# Fitting an antibody to a YdhG-like domain

How does an antibody hold a surface that is both oily and charged? The site here, on a YdhG-like domain-containing protein from Chloroflexota, was largely helical, with leucines, isoleucines and a phenylalanine among glutamates and an arginine. A binder had to cover the nonpolar groups without stranding the charges.

Target sequence: MNIDKFLENFSPKIQSLSNEVRRLILTTLPKAVEEIDISSNLIGYGITPGLKGTVFTLMPTKNHVTIGFYKGTELEDPHKLLTGTGKVHRHVKVKNIEQLSSFALINLVEEAVGAIKLRVECSMEK

Starting antibody Fv: VH: EVQLVQSGAEVKKPGESLKISCKGSGYDLYLKFIGWVRQMPGKGLEWMGVIYLRNSDTRYSPSFQGQVTISADKSISTAYLQWSSLKASDTAMYYCARAARDDPSKSFVLVMDVWGKGTTVTVSS VL: QSVLTQPPSASGTPGQRVTISCSGSSSNIGSNNVYWYQQLPGTAPKLFIYRNDWASSGVPDRFSGSKSGTSASLAISGLRSEDEADYYCAAWDDSSGSQVFGTGTKVTVL

Predicted complex (target, then binder):
Amino acid sequence: MNIDKFLENFSPKIQSLSNEVRRLILTTLPKAVEEIDISSNLIGYGITPGLKGTVFTLMPTKNHVTIGFYKGTELEDPHKLLTGTGKVHRHVKVKNIEQLSSFALINLVEEAVGAIKLRVECSMEK
Amino acid sequence: EVQLVQSGAEVKKPGESLKISCKGSGYDLYLKFIGWVRQMPGKGLEWMGVIYLRNSDTRYSPSFQGQVTISADKSISTAYLQWSSLKASDTAMYYCARAARDDPSKSFVLVMDVWGKGTTVTVSS
Amino acid sequence: QSVLTQPPSASGTPGQRVTISCSGSSSNIGSNNVYWYQQLPGTAPKLFIYRNDWASSGVPDRFSGSKSGTSASLAISGLRSEDEADYYCAAWDDSSGSQVFGTGTKVTVL
């Protein structure tokens, strides 16, 4: 299944917003492995296939697009954008295109990419 | 990390045209604003204007409206600053900077968080 | 053309507190957030403070910003030789439809 087919079942507004969120993620992590998880109704983005390399998730909903942050509990979040109650994962709800050019969200997304790079470097010290 | 690469120094004569560039190094500027700032020798910073690469929406400072052209080519992640006819008073350092919305509800309240190293333009006869 | 007014210079000895004022109007500082930029000699400006008093990533906590009415201030506590630079405030100006910079303050460490 390709990304366009995954998104086609959502409203035109959510399709458009999802593609803009996808663009933000791929501009920040340009070599991302992009994987559709049909059972979870989301797209995973990471440095390697599978959960261990995941940095972001993109989950379209009826009214917004949710950006998930793997190990979001460990990220610097000075603007308090992250929400969620899980032990590892956090997320941000995106309702409009203007949020994607905001300083707070851009820096949070860039912080998440920096964090995964550090984790990979440490694990390669074997 | 995000870096902005500006084109090299220019030595020009009055009346010549010039187009200088600002490119994201391994970074797509599509959803980003690029602002341009002039600094004349020994002087302070002057905001020239800004462009949103997604749709080329452009705003100029009143002092620079009609004096320069700000443009972009989003397919190569590049913004441009252009003069049709240079003057000696255009001798300055020109910075580009990535700009971002401070508040998503306000279109042009922007913070410039990543700066290029600048392009020196010298205009003399 | 609107501009924000700063003192042209400020100085202190190492360890002292230096404060830089930035005066504007209701159309800029009075209505919009203030940013502060540091420019070390021969380098590009760097964002130090945004949203009036938020330190940018990597900025030492001895730098702090504040805003009251149509004026803003940058304070440097525990002044160090590496703080010797030019400092510019900035804000959006609603009346001109542009961002405006302050006149700049050269900080000298004695």

All structures and binding outcomes here came from computation, and none was measured. HC and LC denote the antibody's heavy and light chains, each numbered sequentially. Each variant was compared with the best so far, the working design.

## HC Asp28 to Phe and Phe33 to Leu

These two CDR-H1 swaps sharply reduced predicted binding, and the variant could not be placed reliably. HC Asp28 had formed a salt bridge with target Arg23 and touched Thr27, while HC Phe33 had rested on target Ser101. Phenylalanine could not replace that salt bridge, though either swap might have been responsible.

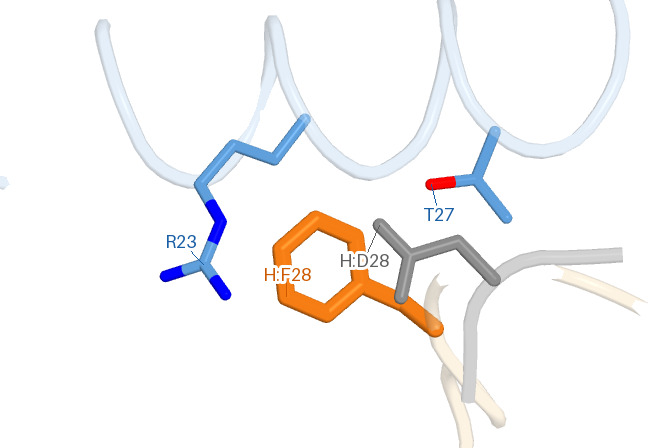
HC Asp28 to Phe near target Arg23 and Thr27, with the old side chain gray, the new one orange and target residues blue. These views use one predicted model apiece and draw its polar contacts as dashes; the text follows the consensus of the predictions, so the two can differ.

## HC Arg101 to Ile

Predicted affinity increased with HC Arg101 to Ile, in CDR-H3. Isoleucine gave up arginine's side-chain hydrogen bond to target Ser101 and its contact with Ser102. It still packed against target Glu98 and Ser101 and kept the backbone hydrogen bonds to Ser101 and Phe103. Meanwhile, HC Tyr52 and the HC Leu31 backbone gained hydrogen bonds to that serine, so perhaps a compact side chain let its neighbours settle. This became the working design.

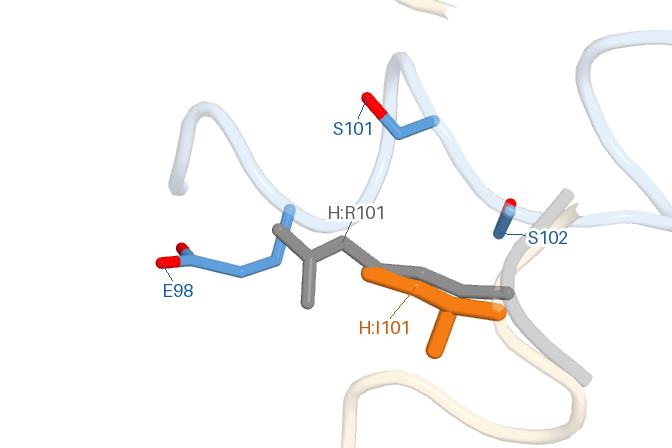
HC Arg101 to Ile beside target Glu98, Ser101 and Ser102.

## HC Lys32 to Ile and Tyr52 to Asn

Together, these swaps caused a large drop in predicted affinity and left the pose uncertain. HC Lys32 had lain against target Ile106, and HC Tyr52, in CDR-H2, had packed on and hydrogen-bonded to target Ser101. Asparagine may have been too short to reach, but the pair could not be separated.

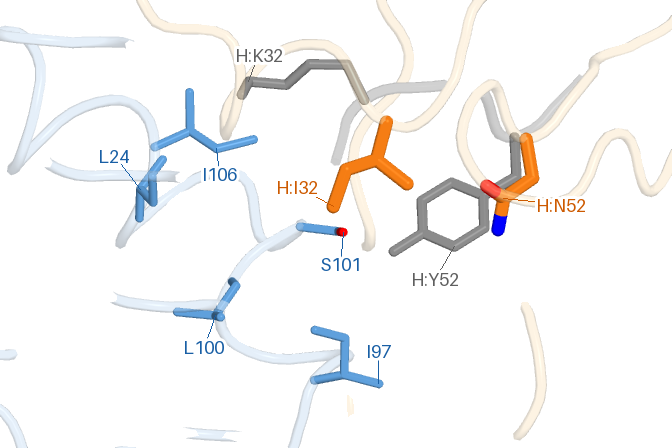
HC Lys32 to Ile and Tyr52 to Asn, overlaid on the earlier pose near target Ile106 and Ser101.

## HC Tyr52 to Phe

HC Tyr52 to Phe greatly reduced predicted binding. The swap removed only a hydroxyl, yet the hydrogen bond went with it and the ring now just grazed target Ser101. The hydroxyl apparently anchored the ring there.

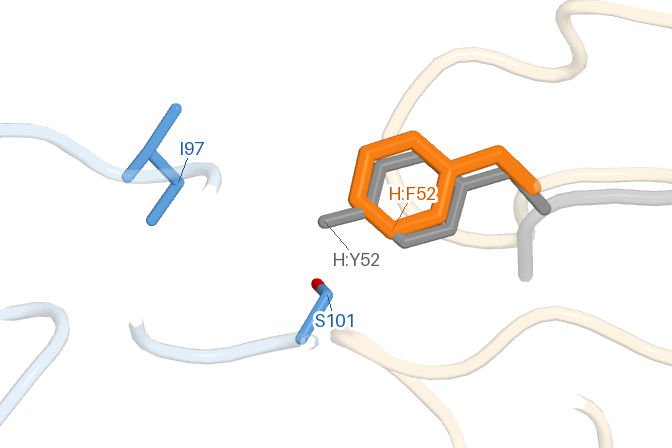
HC Tyr52 to Phe near target Ile97 and Ser101.

## HC Asp28 to Ala

Predicted affinity fell steeply with HC Asp28 to Ala, and no dependable pose emerged. Alanine had no carboxylate for target Arg23 and less reach toward Thr27. Both replacements tried here removed the charge, which suggested that the salt bridge mattered.

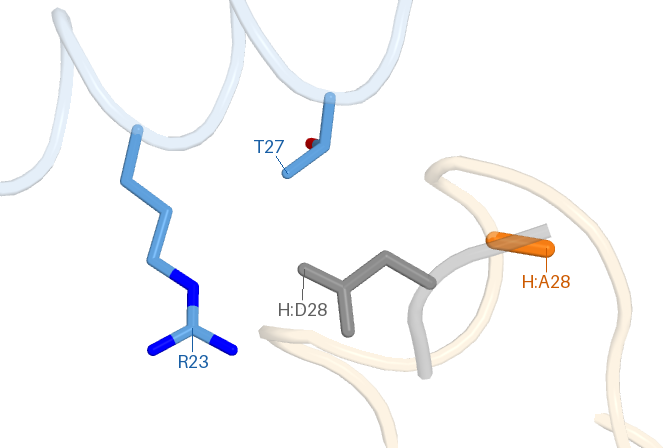
HC Asp28 to Ala, overlaid on the earlier pose by target Arg23 and Thr27.

## HC Leu31 to Asn

With HC Leu31 to Asn, predicted binding was much reduced and the placement became doubtful. Leucine had packed against target Ile97 and Leu100. Asparagine is similar in size, but its amide prefers water and probably suited that oily patch poorly.

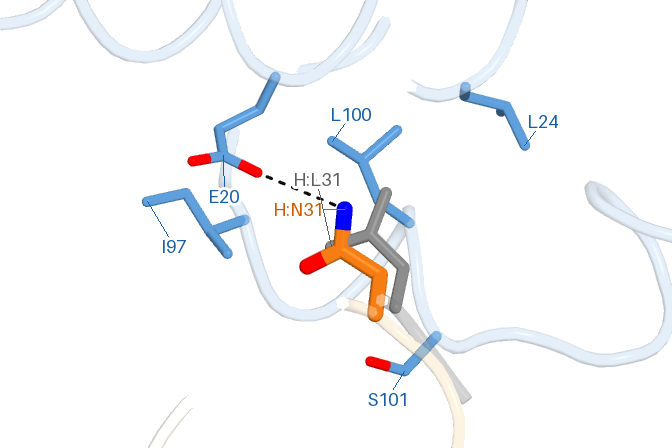
HC Leu31 to Asn among target Glu20, Leu24, Ile97, Leu100 and Ser101.

## HC Arg98 to Gly

Changing HC Arg98 to Gly decreased predicted affinity heavily, leaving no trustworthy complex. The arginine, at the base of CDR-H3, had made a salt bridge with target Glu110. Glycine removed that charge and may also have loosened the loop.

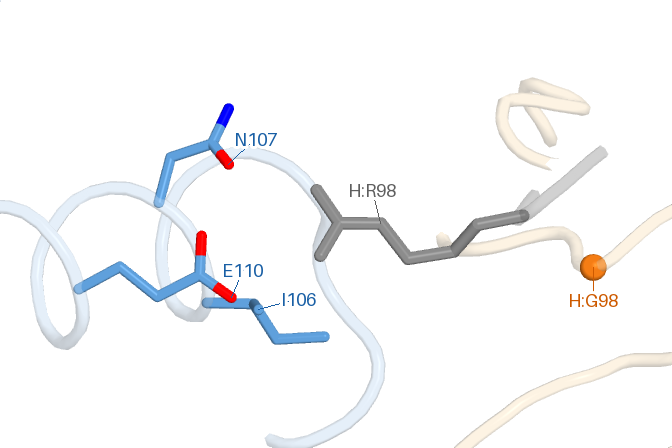
HC Arg98 to Gly near target Ile106, Asn107 and Glu110.

## HC Tyr30 to Thr

HC Tyr30 to Thr brought a large loss of predicted binding and an unresolved pose. Tyrosine had lain against target Arg23 while hydrogen-bonding to Glu20. Threonine also carries a hydroxyl, but likely lacked the length and flat face to do both jobs.

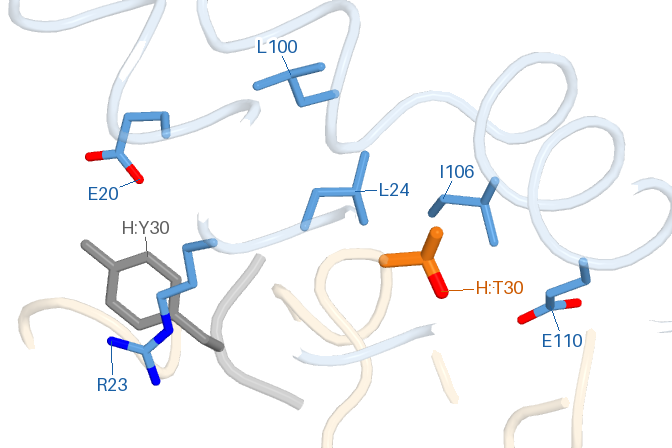
HC Tyr30 to Thr, overlaid on the earlier pose with target residues including Glu20 and Arg23.

## HC Ile101 to Gly and LC Trp54 to Tyr

Predicted affinity decreased sharply for this pair, with no convincing pose. HC Ile101 had covered target Glu98 and Ser101, and LC Trp54, in CDR-L2, had touched target Pro78. Both swaps removed packing surface, and glycine might have unsettled the backbone hydrogen bonds, but neither was tested alone.

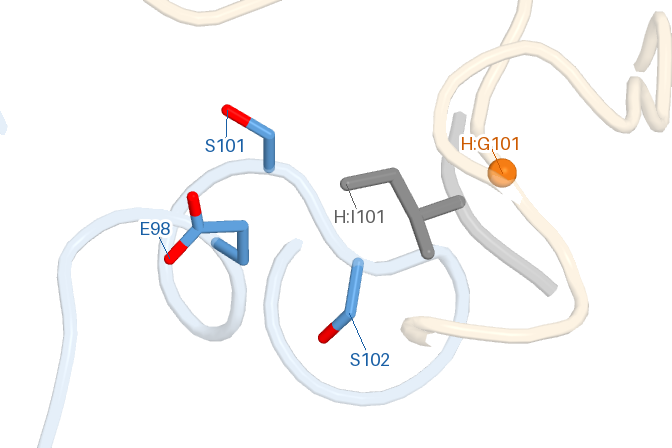
HC Ile101 to Gly, overlaid on the earlier pose by target Glu98, Ser101 and Ser102.

## HC Tyr30 to Gln and Leu31 to Thr

These neighbouring swaps left predicted binding far weaker and the docking unclear. They removed the ring beside target Glu20 and Arg23 and put a small polar group where leucine had met target Ile97 and Leu100. Either could have sufficed, given the earlier single swaps at these positions.

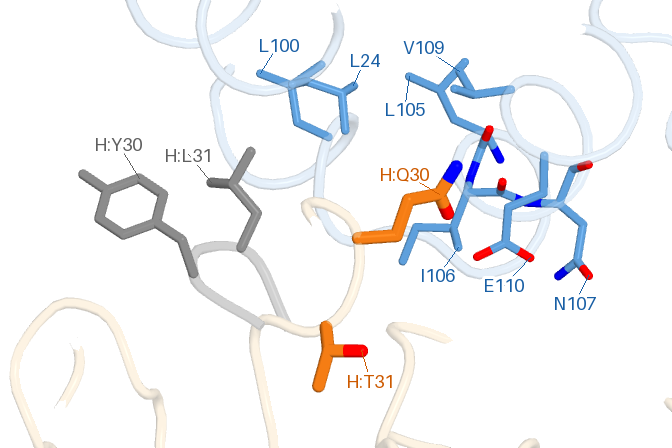
HC Tyr30 to Gln and Leu31 to Thr, overlaid on the earlier pose with target residues including Leu24 and Leu100.

## HC Lys32 to Phe

Predicted binding was essentially unchanged by HC Lys32 to Phe. The ring packed on target Ile106 as lysine had, suggesting that the charge was dispensable. HC Tyr27 gained contact with target Thr27, but HC Tyr30 lost its hydrogen bond and HC Leu31 slipped off target Ile97 and Leu100. The working design kept lysine.

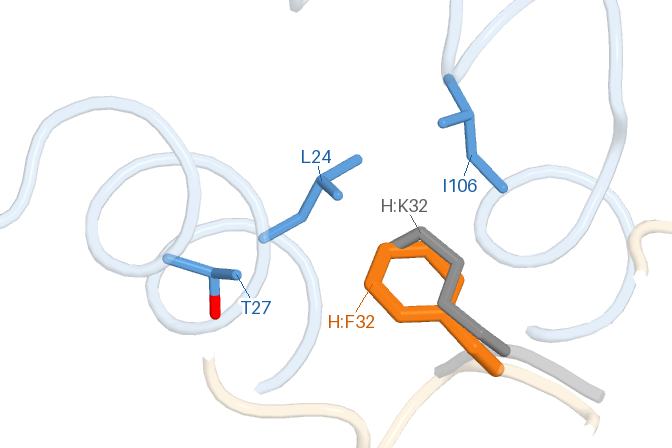
HC Lys32 to Phe near target Leu24, Thr27 and Ile106.

## HC Leu31 to Trp

HC Leu31 to Trp decreased predicted affinity. Tryptophan kept target Leu100, reached Glu20, Arg23 and Leu24, and hydrogen-bonded to Glu20, but lost Ile97. The added contacts did not explain the result; perhaps the double ring was too bulky to seat well.

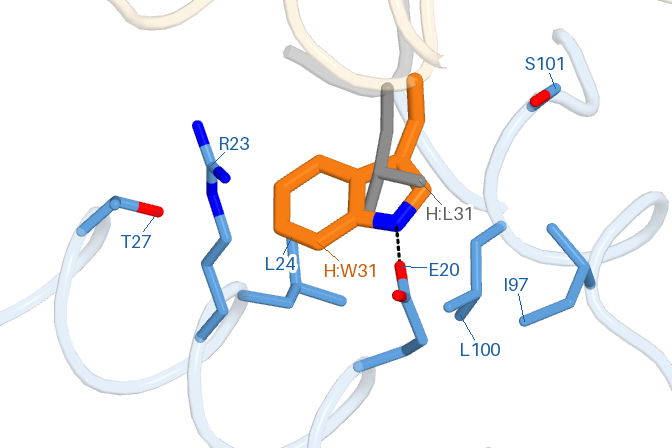
HC Leu31 to Trp among target residues including Glu20, Leu24, Ile97 and Leu100.

## HC Asp113 to Met and LC Tyr50 to Leu

This combination reduced predicted binding severely and gave no reliable pose. HC Asp113 in CDR-H3 and LC Tyr50 in the framework had both packed against target Phe103, and the tyrosine had also touched and hydrogen-bonded to target His79. Leucine could not supply that bond, although its share of the loss was unknown.

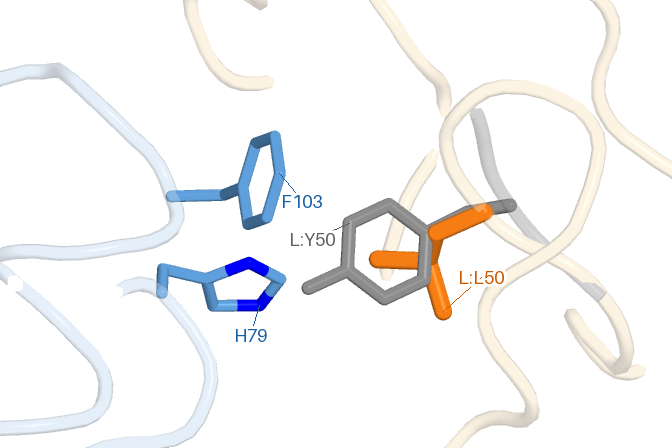
LC Tyr50 to Leu beside target His79 and Phe103.

## HC Lys32 to Leu and Pro104 to Val

Predicted binding improved with these two swaps. HC Leu32 kept the contact with target Ile106, now as an uncharged partner. HC Val104, in CDR-H3, retained proline's contacts with target Glu98 and Gln99 but lost Ser102. Elsewhere, HC Tyr27 reached target Thr27 and LC Trp54 regained target His79, while HC Leu31 left target Leu100 and LC Leu47 left target Phe103. These mixed changes singled out neither swap, and both entered the working design.

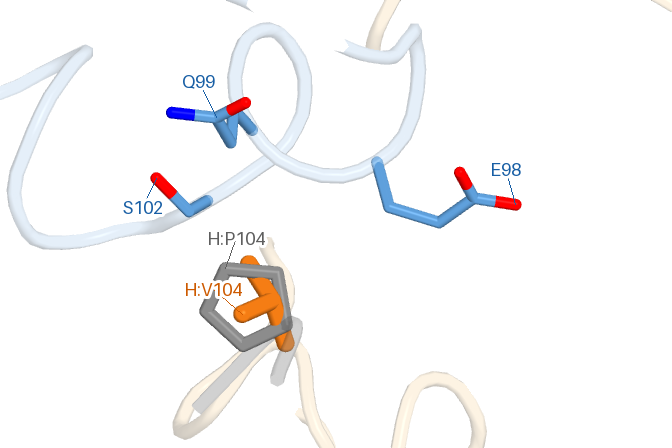
HC Pro104 to Val near target Glu98, Gln99 and Ser102.

## HC Tyr30 to Asp and Ser107 to Arg

Making both swaps lowered predicted affinity. HC Asp30 added a salt bridge to target Arg23, where tyrosine had packed, but also sat near the like-charged target Glu20. HC Arg107, in CDR-H3, only brushed target Glu98, as serine had. HC Tyr27 shifted to new partners and lost its hydrogen bond to target Glu110, and HC Tyr52 lost its bond to target Ser101. Repulsion was a plausible cause, though not an isolated one.

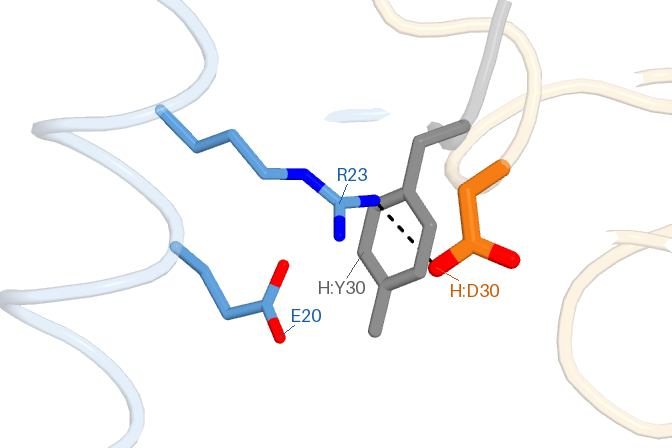
HC Tyr30 to Asp by target Glu20 and Arg23.

## HC Leu31 to Phe

HC Leu31 to Phe increased predicted affinity and was kept. In this working design, leucine had touched target Leu24 and Ile97. Phenylalanine held both, added target Glu20, Arg23 and Leu100, and preserved the backbone hydrogen bond to Ser101. Unlike tryptophan, it spanned the patch without giving up Ile97, so a single nonpolar ring seemed the closest fit.

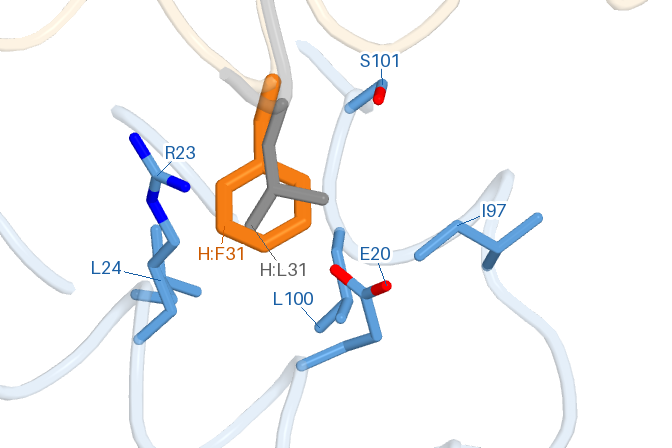
HC Leu31 to Phe among target Glu20, Arg23, Leu24, Ile97, Leu100 and Ser101.

## What this target wants

The best design carried four HC swaps: Leu31 to Phe, Lys32 to Leu, Arg101 to Ile and Pro104 to Val. Its modelled interface was confident, and predicted binding was greatly improved over the start.

Final design: VH: EVQLVQSGAEVKKPGESLKISCKGSGYDLYFLFIGWVRQMPGKGLEWMGVIYLRNSDTRYSPSFQGQVTISADKSISTAYLQWSSLKASDTAMYYCARAAIDDVSKSFVLVMDVWGKGTTVTVSS VL: QSVLTQPPSASGTPGQRVTISCSGSSSNIGSNNVYWYQQLPGTAPKLFIYRNDWASSGVPDRFSGSKSGTSASLAISGLRSEDEADYYCAAWDDSSGSQVFGTGTKVTVL

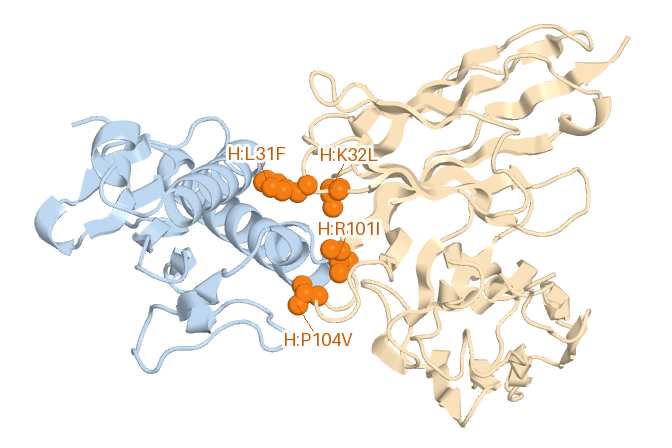
The final complex, with the target pale blue, the binder pale orange and changed side chains as orange spheres.

The predictions favored nonpolar packing held in place by specific polar partners. Phenylalanine at HC 31 covered target Leu24, Ile97 and Leu100, and isoleucine at HC 101 sat on target Glu98 and Ser101 with its backbone bonds intact. HC Leu32 and Val104 were supported only as a pair.

Among the polar partners, the predictions favored keeping HC Asp28 for target Arg23, HC Arg98 for target Glu110, the HC Tyr52 hydroxyl for target Ser101, and HC Tyr30 for target Glu20 and Arg23. Evidence for LC Tyr50 and HC Asp113 around target Phe103 was only joint. The choices to avoid were stripping those charges or that hydroxyl, a small polar or oversized side chain at HC 31, and probably an acid next to target Glu20.